Biochemist: The target is a YodL-like protein from Bacillales: MLKELTRIKRREYDVTIFQTPEFRGKKGFQQVYRLNVEALTHEECLESVFRKFNVHDRIPGDFDGRFISTGDILYIDEGRRGQFYYQLKPGGWEEVNRIHIR

The starting nanobody is: EVQLVESGGGLVQPGGSLTLSCAASGFTIDNYLLAWYRQAPGKKRELVAGITAFSFTYYADSVKGRFTISRDNAKNSVYLQMNSLRAEDTAVYYCAAFDDSQTRRKLTKYWGQGTLVTVSS

In silico complex, binder last:
């Protein structure tokens, strides 16, 4: 109990970015990048990726996707703890199931 | 001929407010990510705020809650409302546009010439 309070650990999340081949496209999602992100929660993780990939100067040099925008999907793989897909909607990140990738 | 032209800079007292405007010509901003950057003397240029082609906004931690970015595609313009200004906000503010429809390797980008904001008592 108490060990989690004193060291609420920032976890390293395995994140994959999916984008459609065309801007504003709705199908044909492709993996465009994969990275580890240190965060406390999925919410922090998703926002961290969004901010990193929408600041021109902070985007990794080997990334060749678009700025992260509406319709893009972030996949968080927690192994035995589960696989989680989040799509950016006008109101923010929304959990979706795997079939949205197609 | 492509231009981004900033306006609205000036001298303001701490706690005051200013609205910066950036008007685009030679292209339409509809599919562009728009951003404000600033550079204080002796410092590197830093992001202040951005707004995507889908109107999602994001802010540097130092300005969150005080600054608001907005866009008006019909007027081909982007704005920065700056409230509760502090001395550390003193900088030249630059408008930038990045083609949100392109990937990083083919990214079209434009920068304005900047407008000076001075926060001093």

Every structure and outcome discussed here is a prediction, with no binding measurement behind it.

Numbering each chain sequentially, what does F54L in the binder's CDR2 do?

Structural biologist: Predicted binding is much weaker. The binder's F54 rests against target F23, R24, S69 and T70. Leucine is still hydrophobic but may not cover that patch as a flat ring does. This is only an inference, since the variant has no reliable modelled pose.

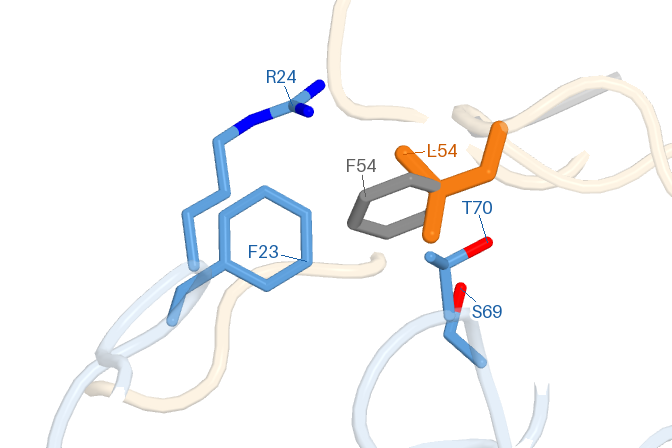
F54L laid onto the earlier design's pose, with the old side chain gray, the new one orange, and target F23, R24, S69 and T70 blue. Throughout, dashed lines are the polar contacts of just the one model drawn; only those that persist from model to model count as bonds in the text.

Biochemist: What about a polar residue there, F54N?

Structural biologist: That is expected to hurt badly too. The variant cannot be placed with confidence, but a small neutral amide presumably fails to make up for the ring's packing.

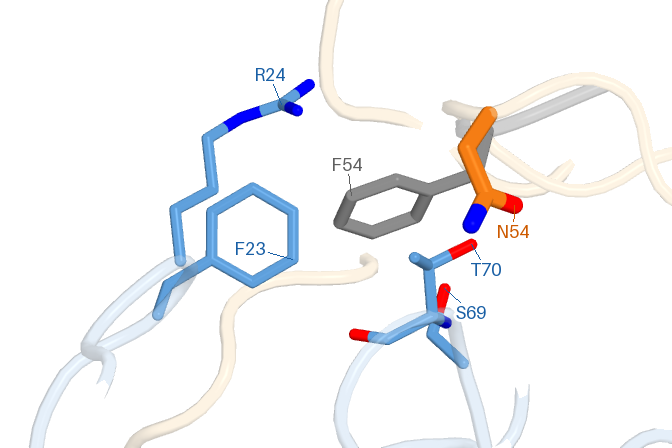
F54N on the earlier pose, beside target F23, R24, S69 and T70.

Biochemist: And F56L, two positions along CDR2?

Structural biologist: Predicted binding falls sharply. The binder's F56 lies against target L88, K89 and P90, where a strand runs into a loop. Aromatic rings stack well on proline, which may be what leucine gives up, though its own contacts are uncertain.

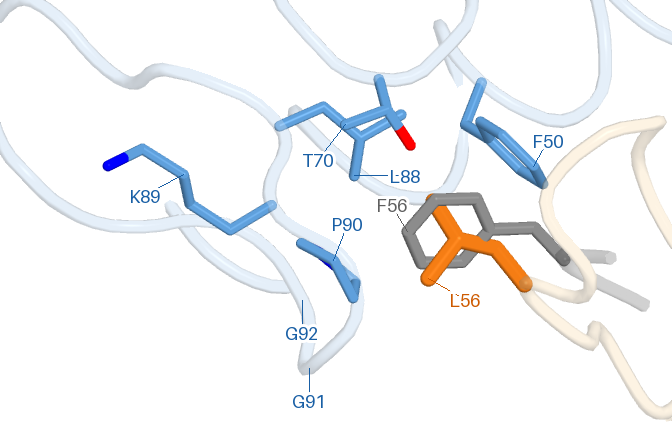
F56L with target F50, T70 and the stretch from L88 to G92.

Biochemist: How does F54S fare?

Structural biologist: It gives far weaker predicted binding and no dependable pose. Serine is probably too short to span the surface that phenylalanine covers between target F23 and T70.

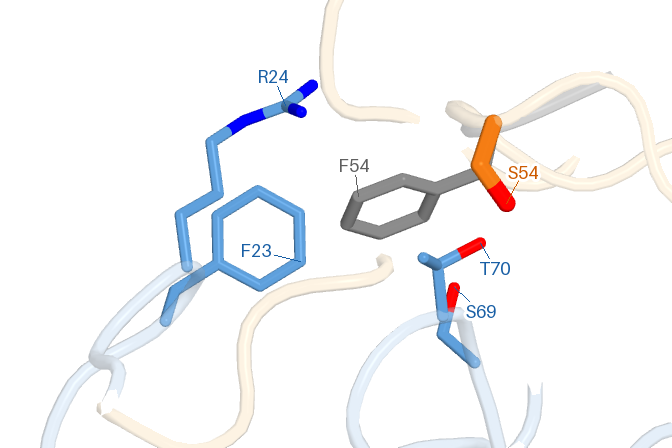
F54S on the earlier pose, near target F23, R24, S69 and T70.

Biochemist: Moving to CDR3, what happens with S101D?

Structural biologist: A large loss of binding is predicted. The binder's S101 sits against target F23. A carboxylate could be costly beside that nonpolar ring, but the variant's placement is too uncertain to confirm this.

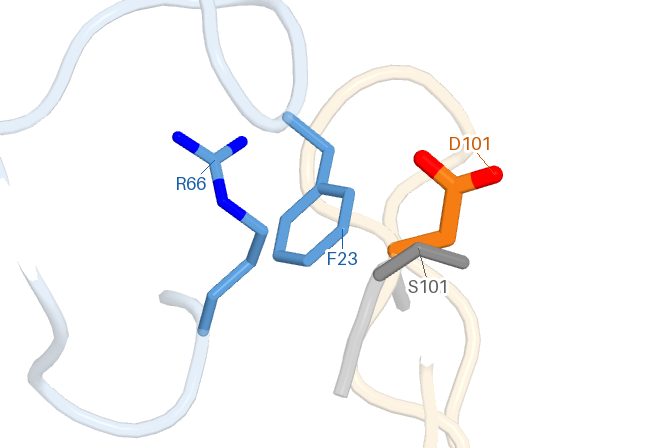
S101D on the earlier pose, with target F23 and R66.

Biochemist: This round pairs N31V in CDR1 with F54E. What is the result?

Structural biologist: Together they are expected to hurt a great deal. The binder's N31 touches target F23 and hydrogen-bonds to target R24. Valine's side chain cannot make that bond, and glutamate replaces the ring that meets the same two residues. No trustworthy pose emerges, and neither mutation can be blamed alone.

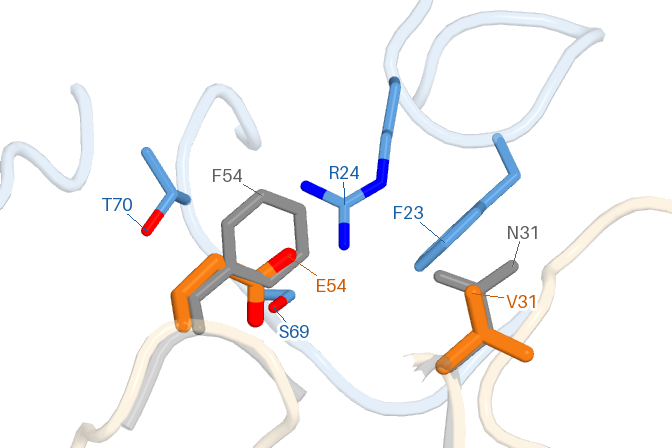
N31V and F54E on the earlier pose, with target F23, R24, S69 and T70.

Biochemist: And N31F by itself?

Structural biologist: Again predicted binding is much weaker, with the pose unresolved. Phenylalanine cannot keep the hydrogen bond to target R24 and may crowd target F23. The starting design remains the current lead.

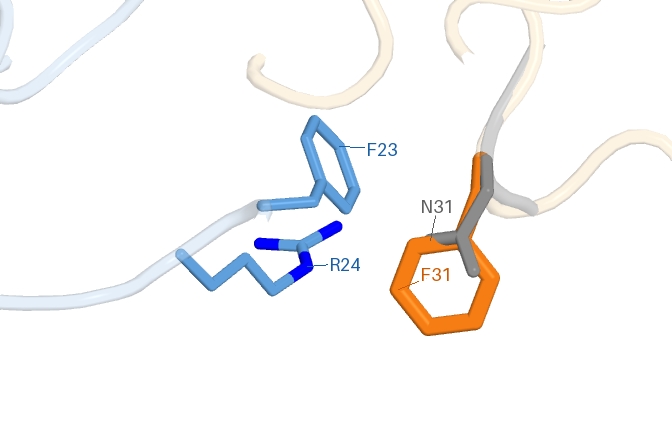
N31F on the earlier pose, next to target F23 and R24.

Biochemist: What if F56L is combined with S101G?

Structural biologist: The pair greatly weakens predicted binding. It removes both the ring beside target P90 and the side chain touching target F23, and the new contacts cannot be read reliably. F56L alone already brings a large predicted loss, so this says little about glycine.

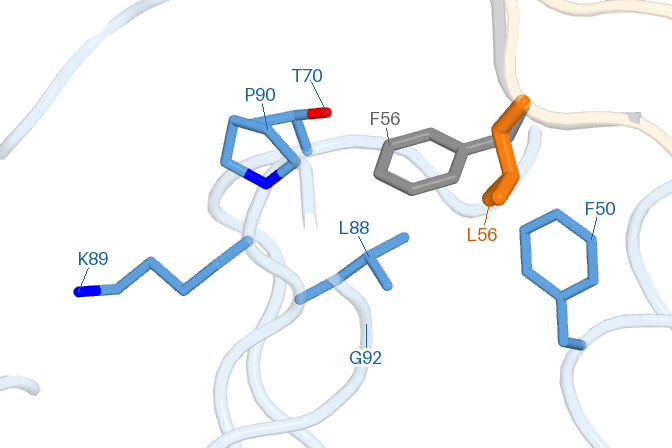
F56L on the earlier pose, with target F50, T70, L88, K89, P90 and G92.

Biochemist: What does D100A in CDR3 do?

Structural biologist: Predicted binding is much stronger, and this becomes the current lead. Aspartate and alanine both lie against target F23, so no new partner explains the gain. Probably a methyl group suits the ring better than a charge that must shed water to sit there. That would also fit S101D.

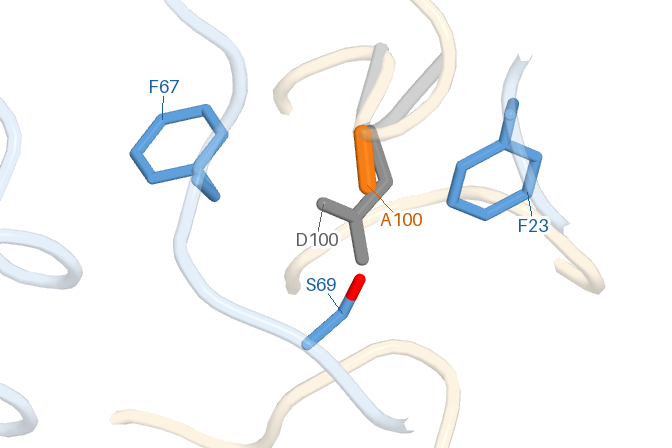
D100A with target F23, F67 and S69.

Biochemist: On that lead, how does Y59S in CDR2 turn out?

Structural biologist: Predicted binding is about the same. The binder's residue 59 hydrogen-bonds to target R51 through its backbone, which serine does just as tyrosine does. The lead keeps Y59.

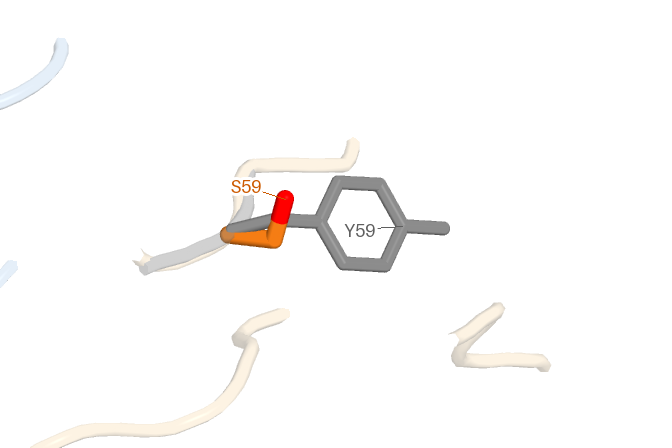
Y59S, with no target residue near enough to be drawn.

Biochemist: And R105H in CDR3?

Structural biologist: It is expected to make little difference, and is not kept. Arginine packs against target D64 and forms a salt bridge with it, while histidine retains only the backbone hydrogen bond that both make. The binder's R104 gains its own backbone bond to target D64, which may compensate, or the salt bridge may simply be worth little.

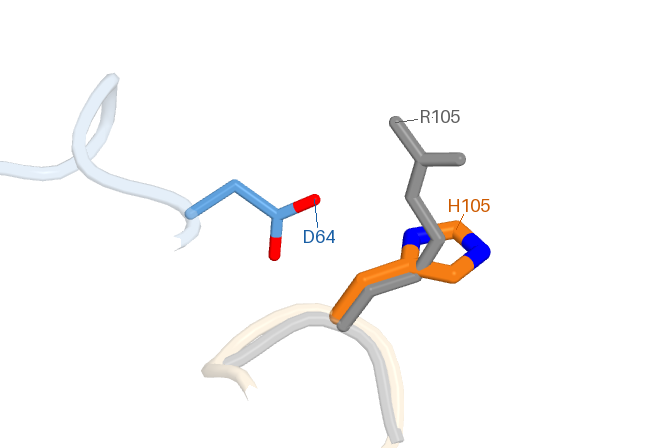
R105H beside target D64.

Biochemist: What comes of Y58F in CDR2 together with R104M in CDR3?

Structural biologist: The pair is expected to help, and both mutations join the current lead. Binder F58 stays against target F50, N54 and V55, but lacks tyrosine's hydrogen bond to the N54 backbone. Binder M104 gives up arginine's hydrogen bonds to target H56 and its contact with D64. It still touches target I59 and F63, keeps the backbone bond with G65, and now reaches R66 and F67.

Elsewhere, binder L107 gains contact with target H56, and binder Y59 loses its bond to target R51. Added nonpolar packing plausibly outweighs the lost hydrogen bonds, but the credit cannot be divided between the mutations.

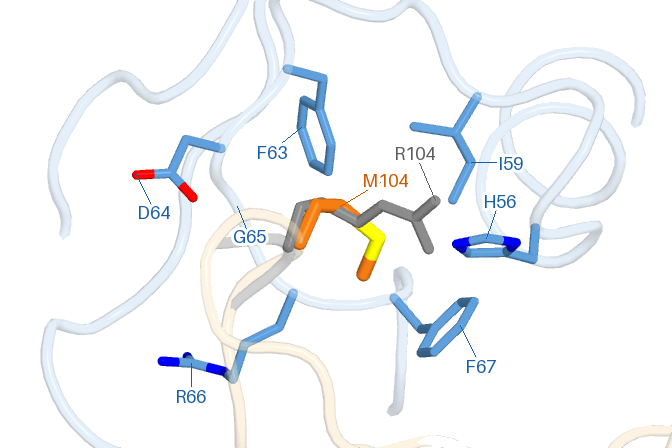
R104M among target H56, I59 and F63 through F67.

Biochemist: How about F98M with Q102K, both in CDR3?

Structural biologist: Predicted binding hardly moves, so the lead stands. Methionine meets target H56 and F67 as phenylalanine does, and binder residue 102 only grazes target G65 and R66 in either form. The bond from binder Y59 to target R51 returns, without evident benefit.

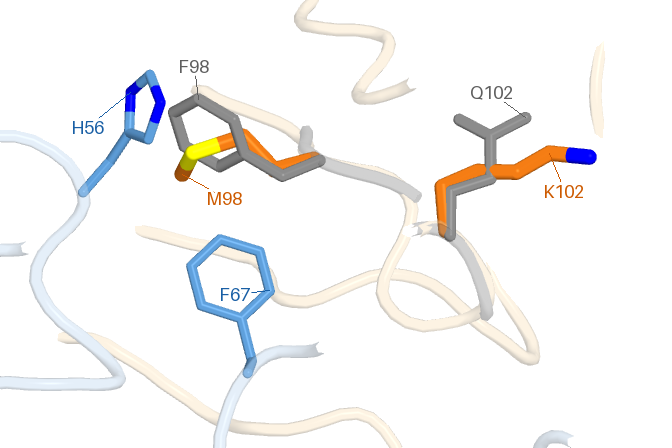
F98M and Q102K with target H56 and F67.

Biochemist: Back in CDR2, what does F54D do?

Structural biologist: It strengthens predicted binding and is carried into the current lead. In place of the ring's packing, aspartate forms a salt bridge with target R24 and hydrogen bonds to both the backbone and side chain of target T70. Binder Y59 also regains its bond to target R51.

A short carboxylate seems to repay the loss of the ring in a way that leucine, asparagine and serine do not. Glutamate is longer, and its round also includes N31V. All those variants lack the lead's other mutations, though, so the background may matter too.

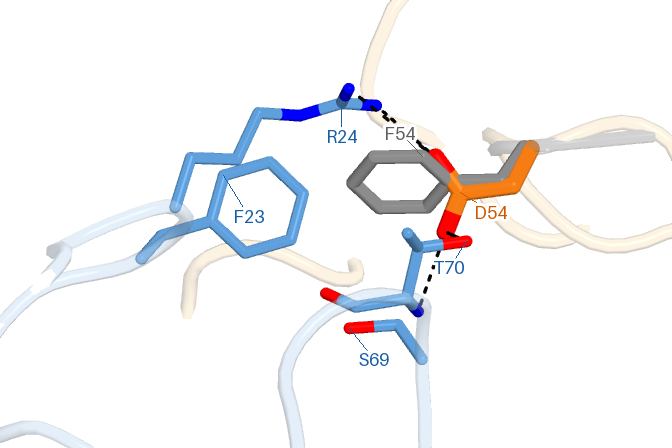
F54D with target F23, R24, S69 and T70.

Biochemist: What does S101G do as a single mutation?

Structural biologist: It is predicted to be roughly neutral. Serine rests on target F23, whereas glycine only brushes F23 and R66, suggesting that serine's contact contributes little. The lead retains S101.

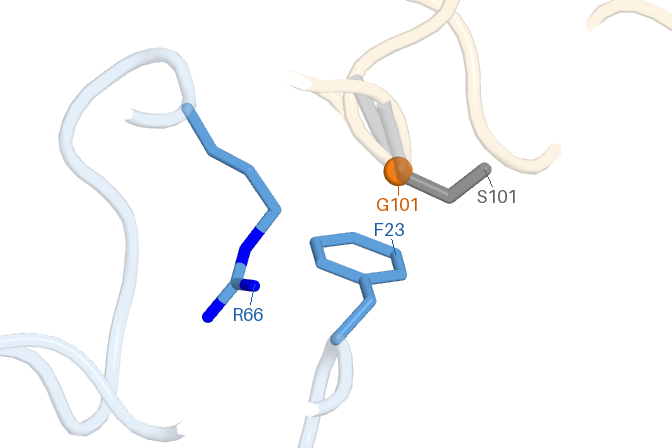
S101G near target F23 and R66.

Biochemist: And T103P, in the same loop?

Structural biologist: Expected binding is essentially unchanged, and threonine stays. Proline loses the hydrogen bond to target D64 but still fits against D64 and G65, so that bond looks dispensable.

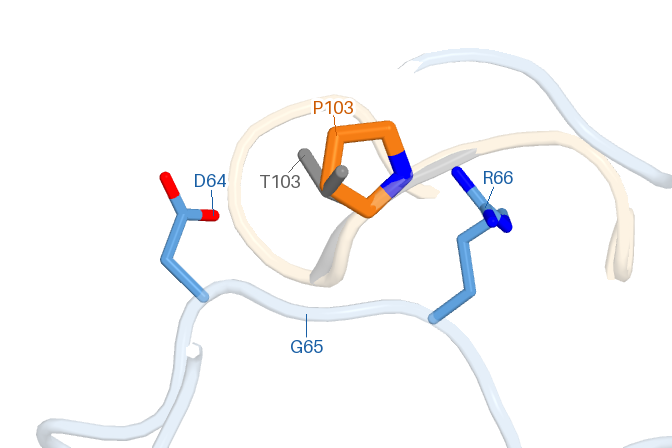
T103P with target D64, G65 and R66.

Biochemist: Which variant ranks highest overall?

Structural biologist: The one carrying F54D, Y58F, D100A and R104M, with a confidently modelled interface and much stronger predicted binding than the start. Its sequence is: EVQLVESGGGLVQPGGSLTLSCAASGFTIDNYLLAWYRQAPGKKRELVAGITADSFTFYADSVKGRFTISRDNAKNSVYLQMNSLRAEDTAVYYCAAFDASQTMRKLTKYWGQGTLVTVSS

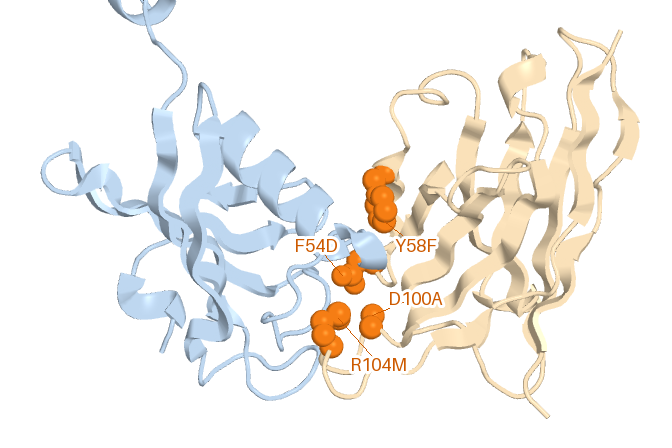
The whole final complex, with the target pale blue, the binder pale orange and the side chains that differ from the start as orange spheres.

Biochemist: So what does this target want from a binder?

Structural biologist: Around target F23, the predictions favor small, uncharged residues at binder positions 100 and 101, and disfavor aspartate at either. They do favor aspartate at binder position 54, where target R24 and T70 offer it polar partners. In the starting background, phenylalanine there fares far better than leucine, asparagine or serine. They also favor keeping binder N31 beside target F23, rather than a bulky ring, and phenylalanine over leucine at binder position 56, against target L88 and P90.

Much of the remaining modelled interface is nonpolar. Binder F58 and M104 are favored as a pair, the first against target N54 and V55, the second against target I59, F63 and F67. Binder L33, F98 and L107 also gather around target F67. There appears to be more freedom at binder positions 59 and 105, whose backbone bonds survive substitution, and at 102 and 103. Overall, the predictions favor covering the target's aromatic residues with uncharged side chains and placing charge where it has a direct partner.